# Shaping a minibinder for a fibronectin type-III domain of usherin

The target is a fibronectin type-III domain of human usherin: EVSPPDLWAVSATQMNVCWSPPTVQNGKITKYLVRYDNKESLAGQGLCLLVSHLQPYSQYNFSLVACTNGGCTASVSKSAWTMEALPE

The starting design is a 92-residue minibinder: SLEEFLDELLSSETAIRAIERAVRYVEERVSSPRKLRGARANMERLRDHLRRNPGGSILASQLYDILEAVFEAQGISVSELDAFLERFIASQ

Here is the predicted structure of the unmutated complex.
Amino acid sequence: EVSPPDLWAVSATQMNVCWSPPTVQNGKITKYLVRYDNKESLAGQGLCLLVSHLQPYSQYNFSLVACTNGGCTASVSKSAWTMEALPE
Amino acid sequence: SLEEFLDELLSSETAIRAIERAVRYVEERVSSPRKLRGARANMERLRDHLRRNPGGSILASQLYDILEAVFEAQGISVSELDAFLERFIASQ
Repeated sequence: EVSPPDLWAVSATQMNVCWSPPTVQNGKITKYLVRYDNKESLAGQGLCLLVSHLQPYSQYNFSLVACTNGGCTASVSKSAWTMEALPE
Repeated sequence: SLEEFLDELLSSETAIRAIERAVRYVEERVSSPRKLRGARANMERLRDHLRRNPGGSILASQLYDILEAVFEAQGISVSELDAFLERFIASQ
């Protein structure tokens, strides 16, 4: 029911995570959460979240959690890579 | 005020306008086409996402974070970003 988010790297350490509202909602969405690395980040009622402090050139799996007053549903995960850091 | 703005939930339309002005702002301040290309692509990808979700929204604080990351990569200071947003808010 909840689609996975769209992902694109902004830098070697930051990933922009964006989504569309679910096509079928069984109530009013009260919040979105973004899950990655056994963490959850609160996105509120917006449609994007910038996830920071990631490792360069690393693959991360993200899923979207959408909540109503009746509970929360998670999407399947989608993966993307961060950018490479500049050589030193 | 910028503080009040950052607590708002922005419509896609308002966020798109802010992004389009941010693209012009960066274009005017970055003389290198190669440095500009990445920043423009990131901002335009966000704009295009919001265009696909016209009834949607984005927290102003999330938009700020994204713009801050893009501006910092171009060497544009936080104080310049804050000033840019204050001018945008005043024009609304």

The site spans the target's strand segments D6–S11, Q14–C18 and C48–L50, the W19–P21 loop, and the stretch from A43 to L47. The binder meets it mainly with helices 3 and 4 and the short strand 2 between them. Residues below are the binder's unless marked as the target's.

All structures are computed, and every change in binding reflects how a prediction model scores the interface, not a measurement. Each candidate is built on the running best and compared with it.

## Candidate 1

R45Y + G56T + I58V is far inferior to the starting design by the score. Originally, R45 lies against target W8, I58 rests on target C48, and loop residue G56 grazes target L47. The substitutions stiffen the first side chain, shorten the second and restrict the loop. The model cannot place this binder reliably, so the cause stays open.

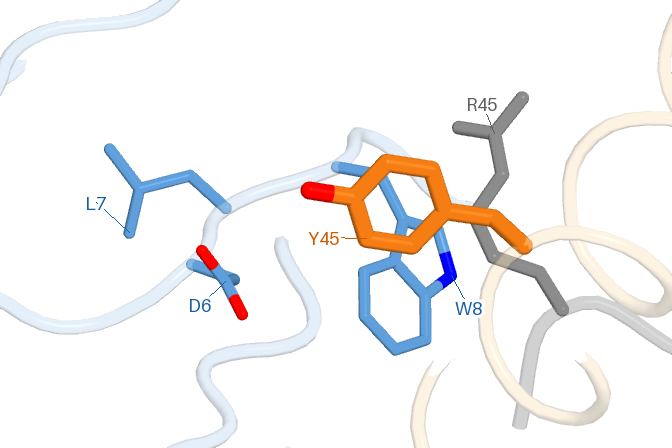
R45Y near target D6, L7 and W8, with the old side chain in gray, the new one in orange and target residues in blue. The close-ups each come from a single predicted structure, whose polar contacts are dashed; the text follows the consensus of the predictions, so the two can differ.

## Candidate 2

With N53Y + I58S + I66Q, the score falls a long way. N53 had hydrogen-bonded to target S20, while I58 covered target C48 and I66 met target N16 and L50. No dependable pose emerges, plausibly because two hydrophobic contacts turn polar just as a small amide becomes a bulky ring.

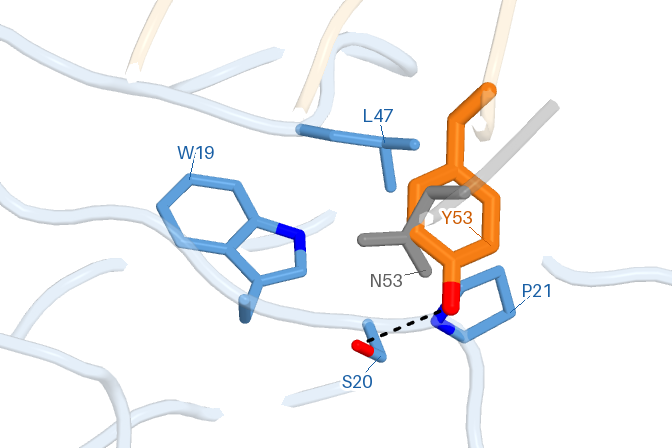
N53Y beside target W19, S20, P21 and L47.

## Candidate 3

L9N + L46I + I58V scores as inferior. In the running best, strand 1's L9 leans on target Q45, and L46 and I58 share target C48. Even conservative swaps alter shape and reach, which may matter around that cysteine, but the new pose is too uncertain to tell.

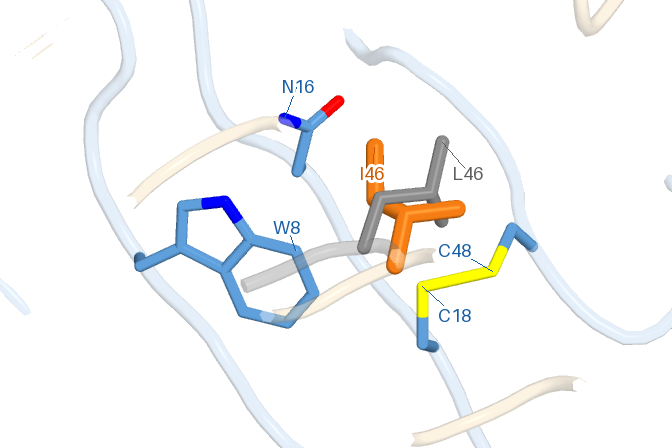
L46I with target W8, N16, C18 and C48.

## Candidate 4

The score rates I58R + I66V as far inferior. Arginine brings a long, charged side chain to the spot against target C48, and valine has less reach toward target N16 and L50. Either could disturb the packing, though no reliable complex is available to confirm it.

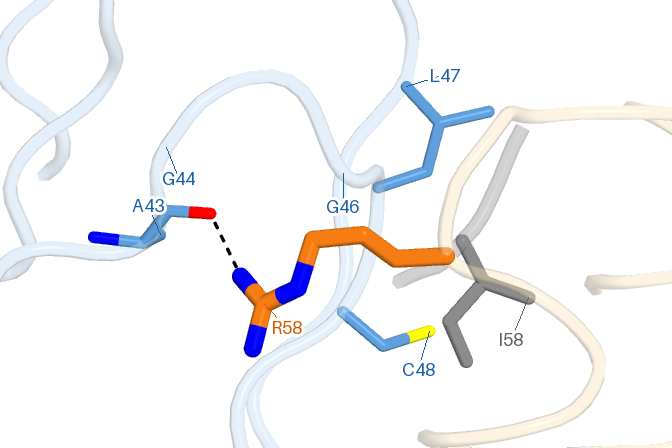
I58R among target A43, G44, G46, L47 and C48.

## Candidate 5

L9F + N53D + A69L is inferior by a wide margin. It enlarges L9, next to target Q45, and A69, which only brushes target V10, Q14 and L50. Aspartate keeps the shape of N53 but adds a charge and cannot donate a hydrogen bond to target S20. The docking becomes uncertain, and these effects cannot be separated.

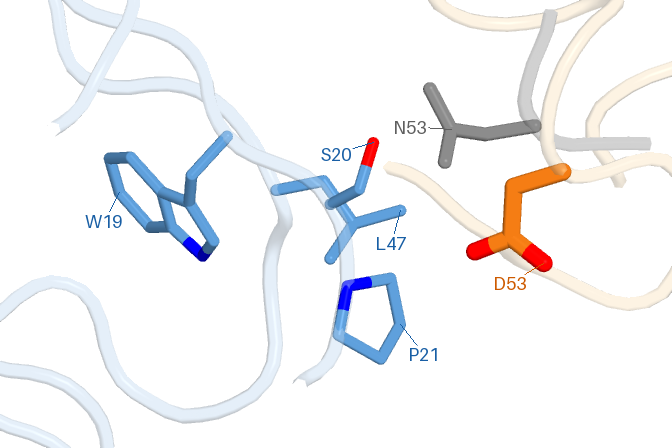
N53D next to target W19, S20, P21 and L47.

## Candidate 6

S32D + L59E is far superior by the score and becomes the running best. Loop position 32 makes no lasting target contact before or after. On strand 2, L59 skimmed target A43 and G46, and E59 lightly touches all of target A43–G46. A polar side chain may suit this glycine-rich stretch with its accessible backbone, but such faint contacts hardly explain so large a gain.

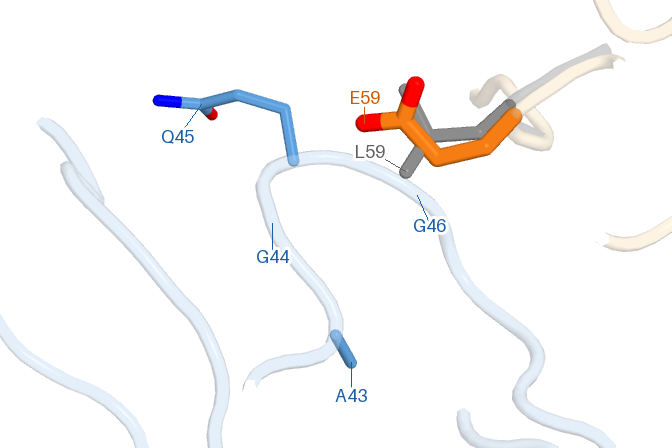
L59E alongside target A43, G44, Q45 and G46.

## Candidate 7

S57R + I58V + E59S lands far below the new running best. R57 keeps the backbone-to-backbone hydrogen bond with target L47 but loses the one S57 made to the backbone of target Q45. V58 no longer covers target C48, and both it and S59 merely graze target G46. The strand pairing apparently needs support from side chains around it.

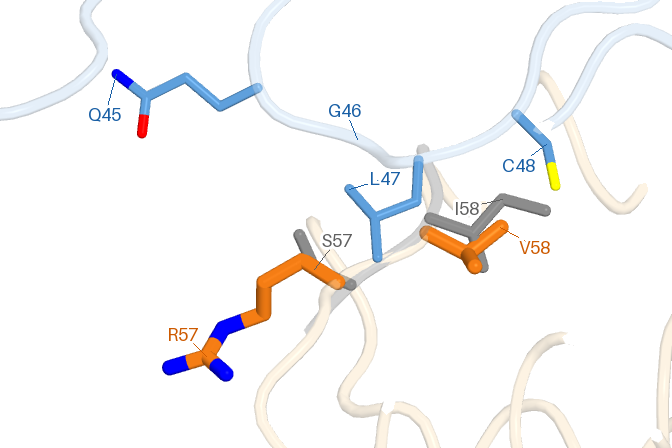
S57R and I58V with target Q45, G46, L47 and C48.

## Candidate 8

By the score, L9E + R45W + H49Y is much inferior. H49 had nestled against target C18 and W19 and hydrogen-bonded to the latter's backbone. Tyrosine may be too long for that fit, though the contacts of L9 with target Q45 and R45 with target W8 are also at stake. The model settles on no clear pose.

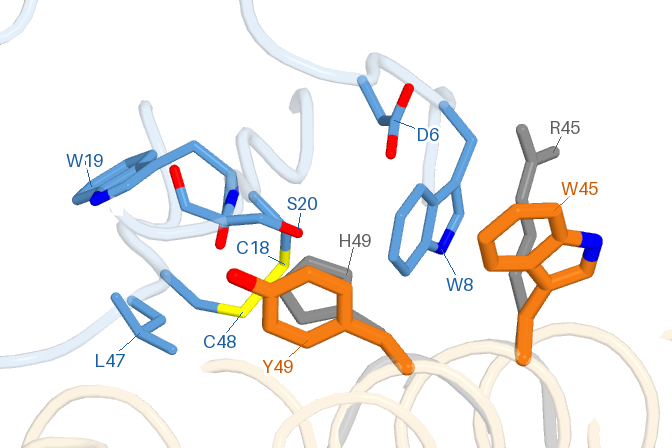
H49Y and R45W, laid onto the earlier design's pose, with target D6, W8, C18, W19, S20, L47 and C48.

## Candidate 9

R45F + I58F + Q62M also scores far lower, with no trustworthy placement. Rigid rings replace the side chains on target W8 and C48. Q62, on helix 4, had touched target L49 and hydrogen-bonded to the backbone of target L50, a bond methionine cannot reproduce. All three aromatics at position 45 accompany large losses, although never alone.

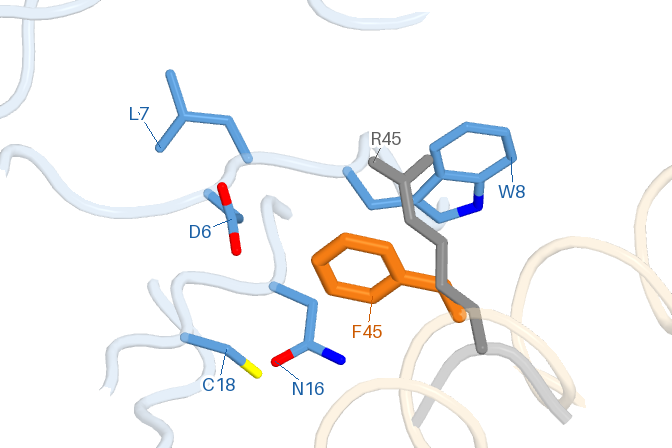
R45F near target D6, L7, W8, N16 and C18.

## Candidate 10

S57L + Q62L + D65V proves far inferior. L57 retains the pairing with target L47, L62 spreads over target C48–L50, and V65 meets target L50 as D65 did. However, the hydrogen bonds to the backbones of target Q45 and L50 vanish, and I66 loses its hold on target N16 and L50. The added hydrophobic surface seems not to make up for these combined losses.

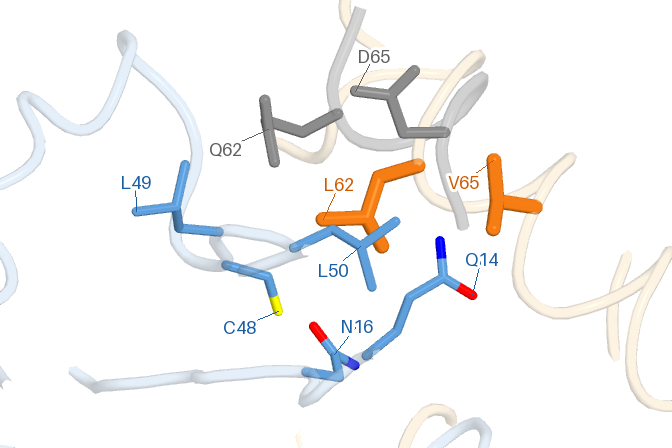
Q62L and D65V facing target Q14, N16, C48, L49 and L50.

## Candidate 11

N42Q + I66F + E68V is superior by the score and takes over as the running best. In its predecessor, N42 only skims target W8–V10. Q42, one methylene longer, hydrogen-bonds to target W8 and the backbone of target A9 while resting on target V10. F66 trades target N16 and L50 for target V10, and V68, like E68, has no stable contact. E59 also gains a hydrogen bond to the backbone of target Q45. Glutamine's reach is an attractive explanation, but it is not tested alone.

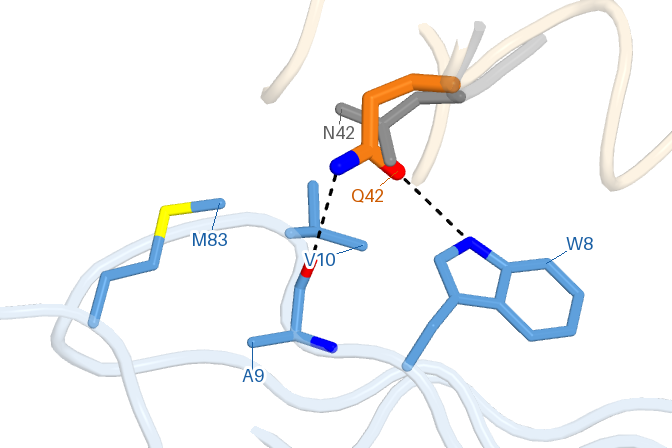
N42Q with target W8, A9, V10 and M83.

## Candidate 12

For Q42L + N53D + F66V, the score is far inferior, and the binder docks differently. L42 now lies on target W8, C18 and W19 without glutamine's hydrogen bonds. D53 leaves target S20 and L47, and V66 moves from target V10 to target L47 and C48. The two amides may have helped fix the binder's orientation.

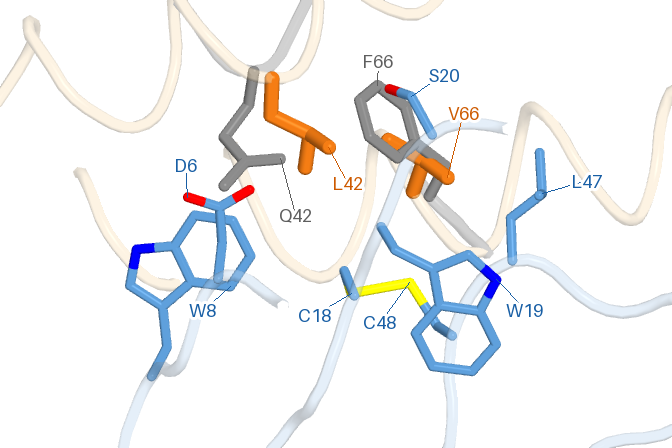
Q42L and F66V, with the old binder laid onto the new pose, near target D6, W8, C18, W19, S20, L47 and C48.

## Candidate 13

L46H + F66W + A69F trails the running best by a large margin. H46 presses on target W8, which L46 only brushed. W66 stays on target V10, and F69 goes from alanine's light touch to firm contact with target V10, S11 and Q14. Meanwhile H49 stops packing against target W19, suggesting that the extra bulk shifts the helices.

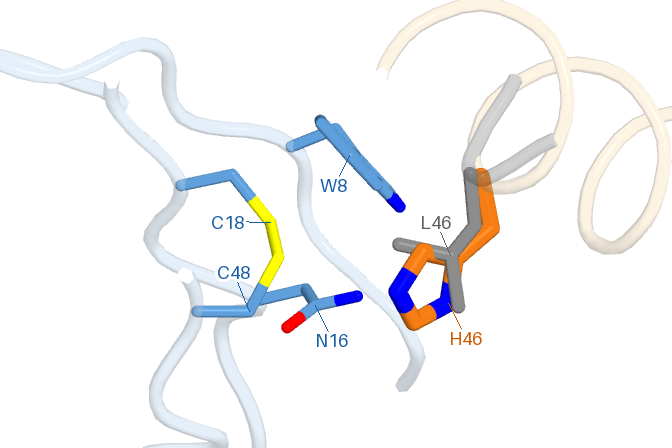
L46H among target W8, N16, C18 and C48.

## Candidate 14

L46V + H49L + R52M is strongly inferior and cannot be placed with confidence. L46 had only light contacts and R52 no persistent ones. That makes H49L the natural suspect, since leucine cannot hydrogen-bond to the backbone of target W19, but this remains an inference.

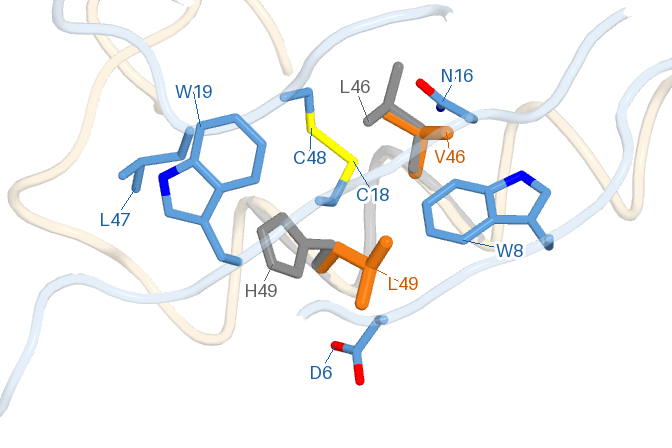
H49L and L46V, laid onto the earlier design's pose, with target D6, W8, N16, C18, W19, L47 and C48.

## Candidate 15

R52K + S57Y + Q62V scores about level, and the running best stays. Position 52 remains out of contact, and Y57 preserves the backbone pairing with target L47. V62 lies on target C48 and L49, giving up the hydrogen bond to target L50. Q42 slips off target V10, and E59 loses its bond to target Q45. The contacts do not explain the tie, but neither S57 nor Q62 appears indispensable.

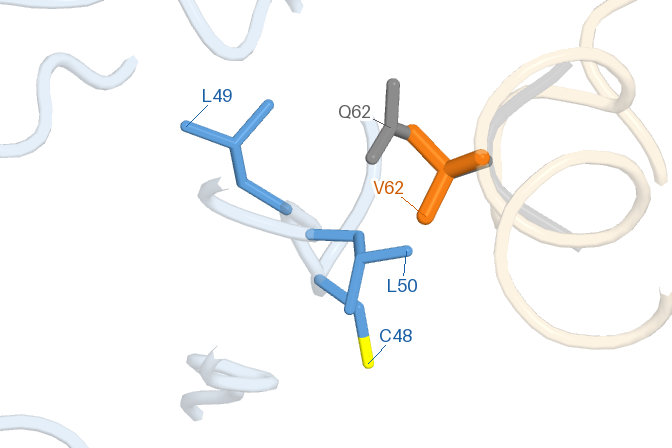
Q62V against target C48, L49 and L50.

## Candidate 16

H49R + Q62T + D65N is far inferior by the score, leaving no reliable pose. It alters the contacts of H49 with target C18 and W19, of Q62 with target L49 and L50, and the faint one of D65 with target L50. Since the similarly sized valine was tolerated at 62, suspicion falls more on arginine, which lacks histidine's compact ring.

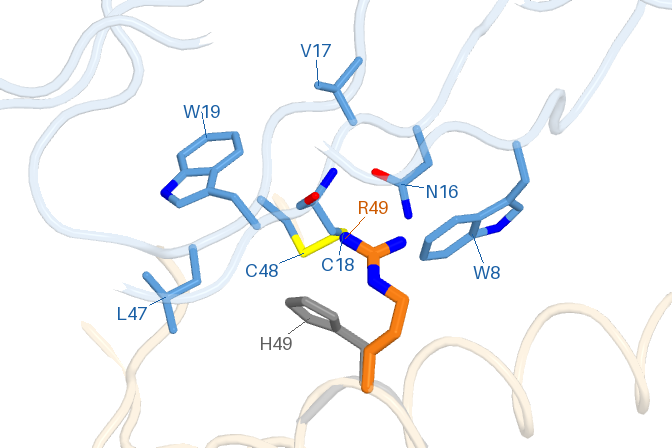
H49R, laid onto the earlier design's pose, with target W8, N16, V17, C18, W19, L47 and C48.

## Candidate 17

F66I + Q74N + E80I earns a superior score and becomes the running best. Position 66 returns from target V10 to target N16 and L50, while A73 picks up target V10, so both patches are covered. Positions 74 and 80 have no consistent target contact either way, though they could act through the fold. The result suggests that candidate 11 did not depend on its phenylalanine.

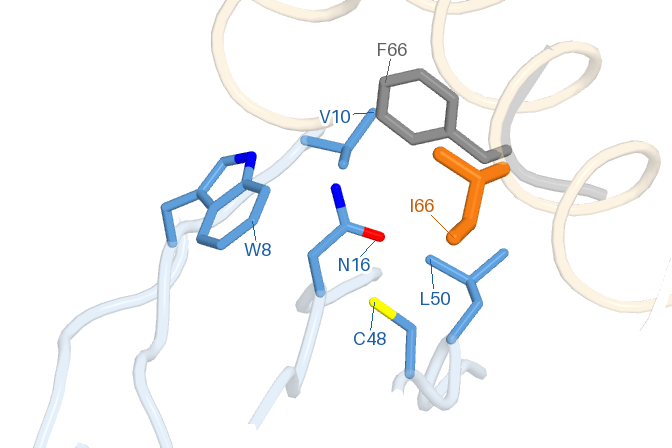
F66I with target W8, V10, N16, C48 and L50.

## Candidate 18

E59G + I66A comes out far inferior. G59 loses the hydrogen bond to the backbone of target Q45, and A66 scarcely reaches target N16 and L50. Q62 forms new bonds to the backbones of target A43 and C48 but leaves target L49, and Q42 loses both of its hydrogen bonds. Trimming two side chains appears to unsettle the wider interface.

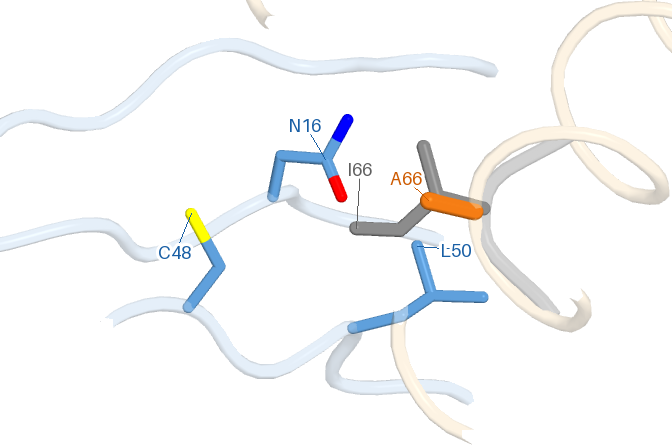
I66A near target N16, C48 and L50.

## What this target wants

The best design overall is candidate 17: SLEEFLDELLSSETAIRAIERAVRYVEERVSDPRKLRGARAQMERLRDHLRRNPGGSIEASQLYDILVAVFEANGISVSILDAFLERFIASQ

It carries S32D + N42Q + L59E + E68V + Q74N + E80I, with I66 restored. It is far superior to the start by the score, and its interface is confidently predicted.

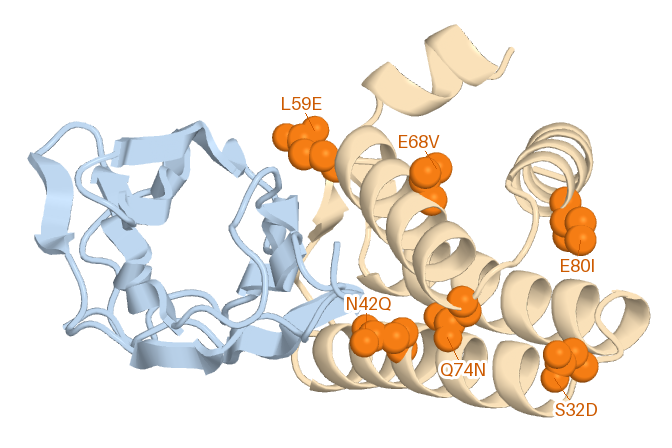
The final complex, with the target in pale blue, the binder in pale orange and side chains that differ from the start as orange spheres.

Because substitutions always came in groups, these preferences are inferences. The predictions favor precisely sized polar side chains along and just after helix 3: glutamine at 42 for target W8–V10, histidine at 49 for target C18 and W19, and asparagine at 53 for target S20. R45 contributes a flexible side chain against target W8.

On strand 2, they favor backbone pairing between position 57 and target L47, isoleucine at 58 on target C48, and glutamate at 59 reaching the backbone of target Q45, a residue L9 also touches. On helix 4, they favor isoleucine at 66 over target N16 and L50, with small alanines at 69 and 73 against target L50 and V10. Glutamine at 62 adds a hydrogen bond, though valine can be tolerated.

The predictions argue against replacing H49, N53 or I58, putting aromatics at 45, enlarging A69, or shrinking 59 and 66. Overall, they favor well-fitted packing and hydrogen bonds to the target's backbone over added hydrophobic bulk.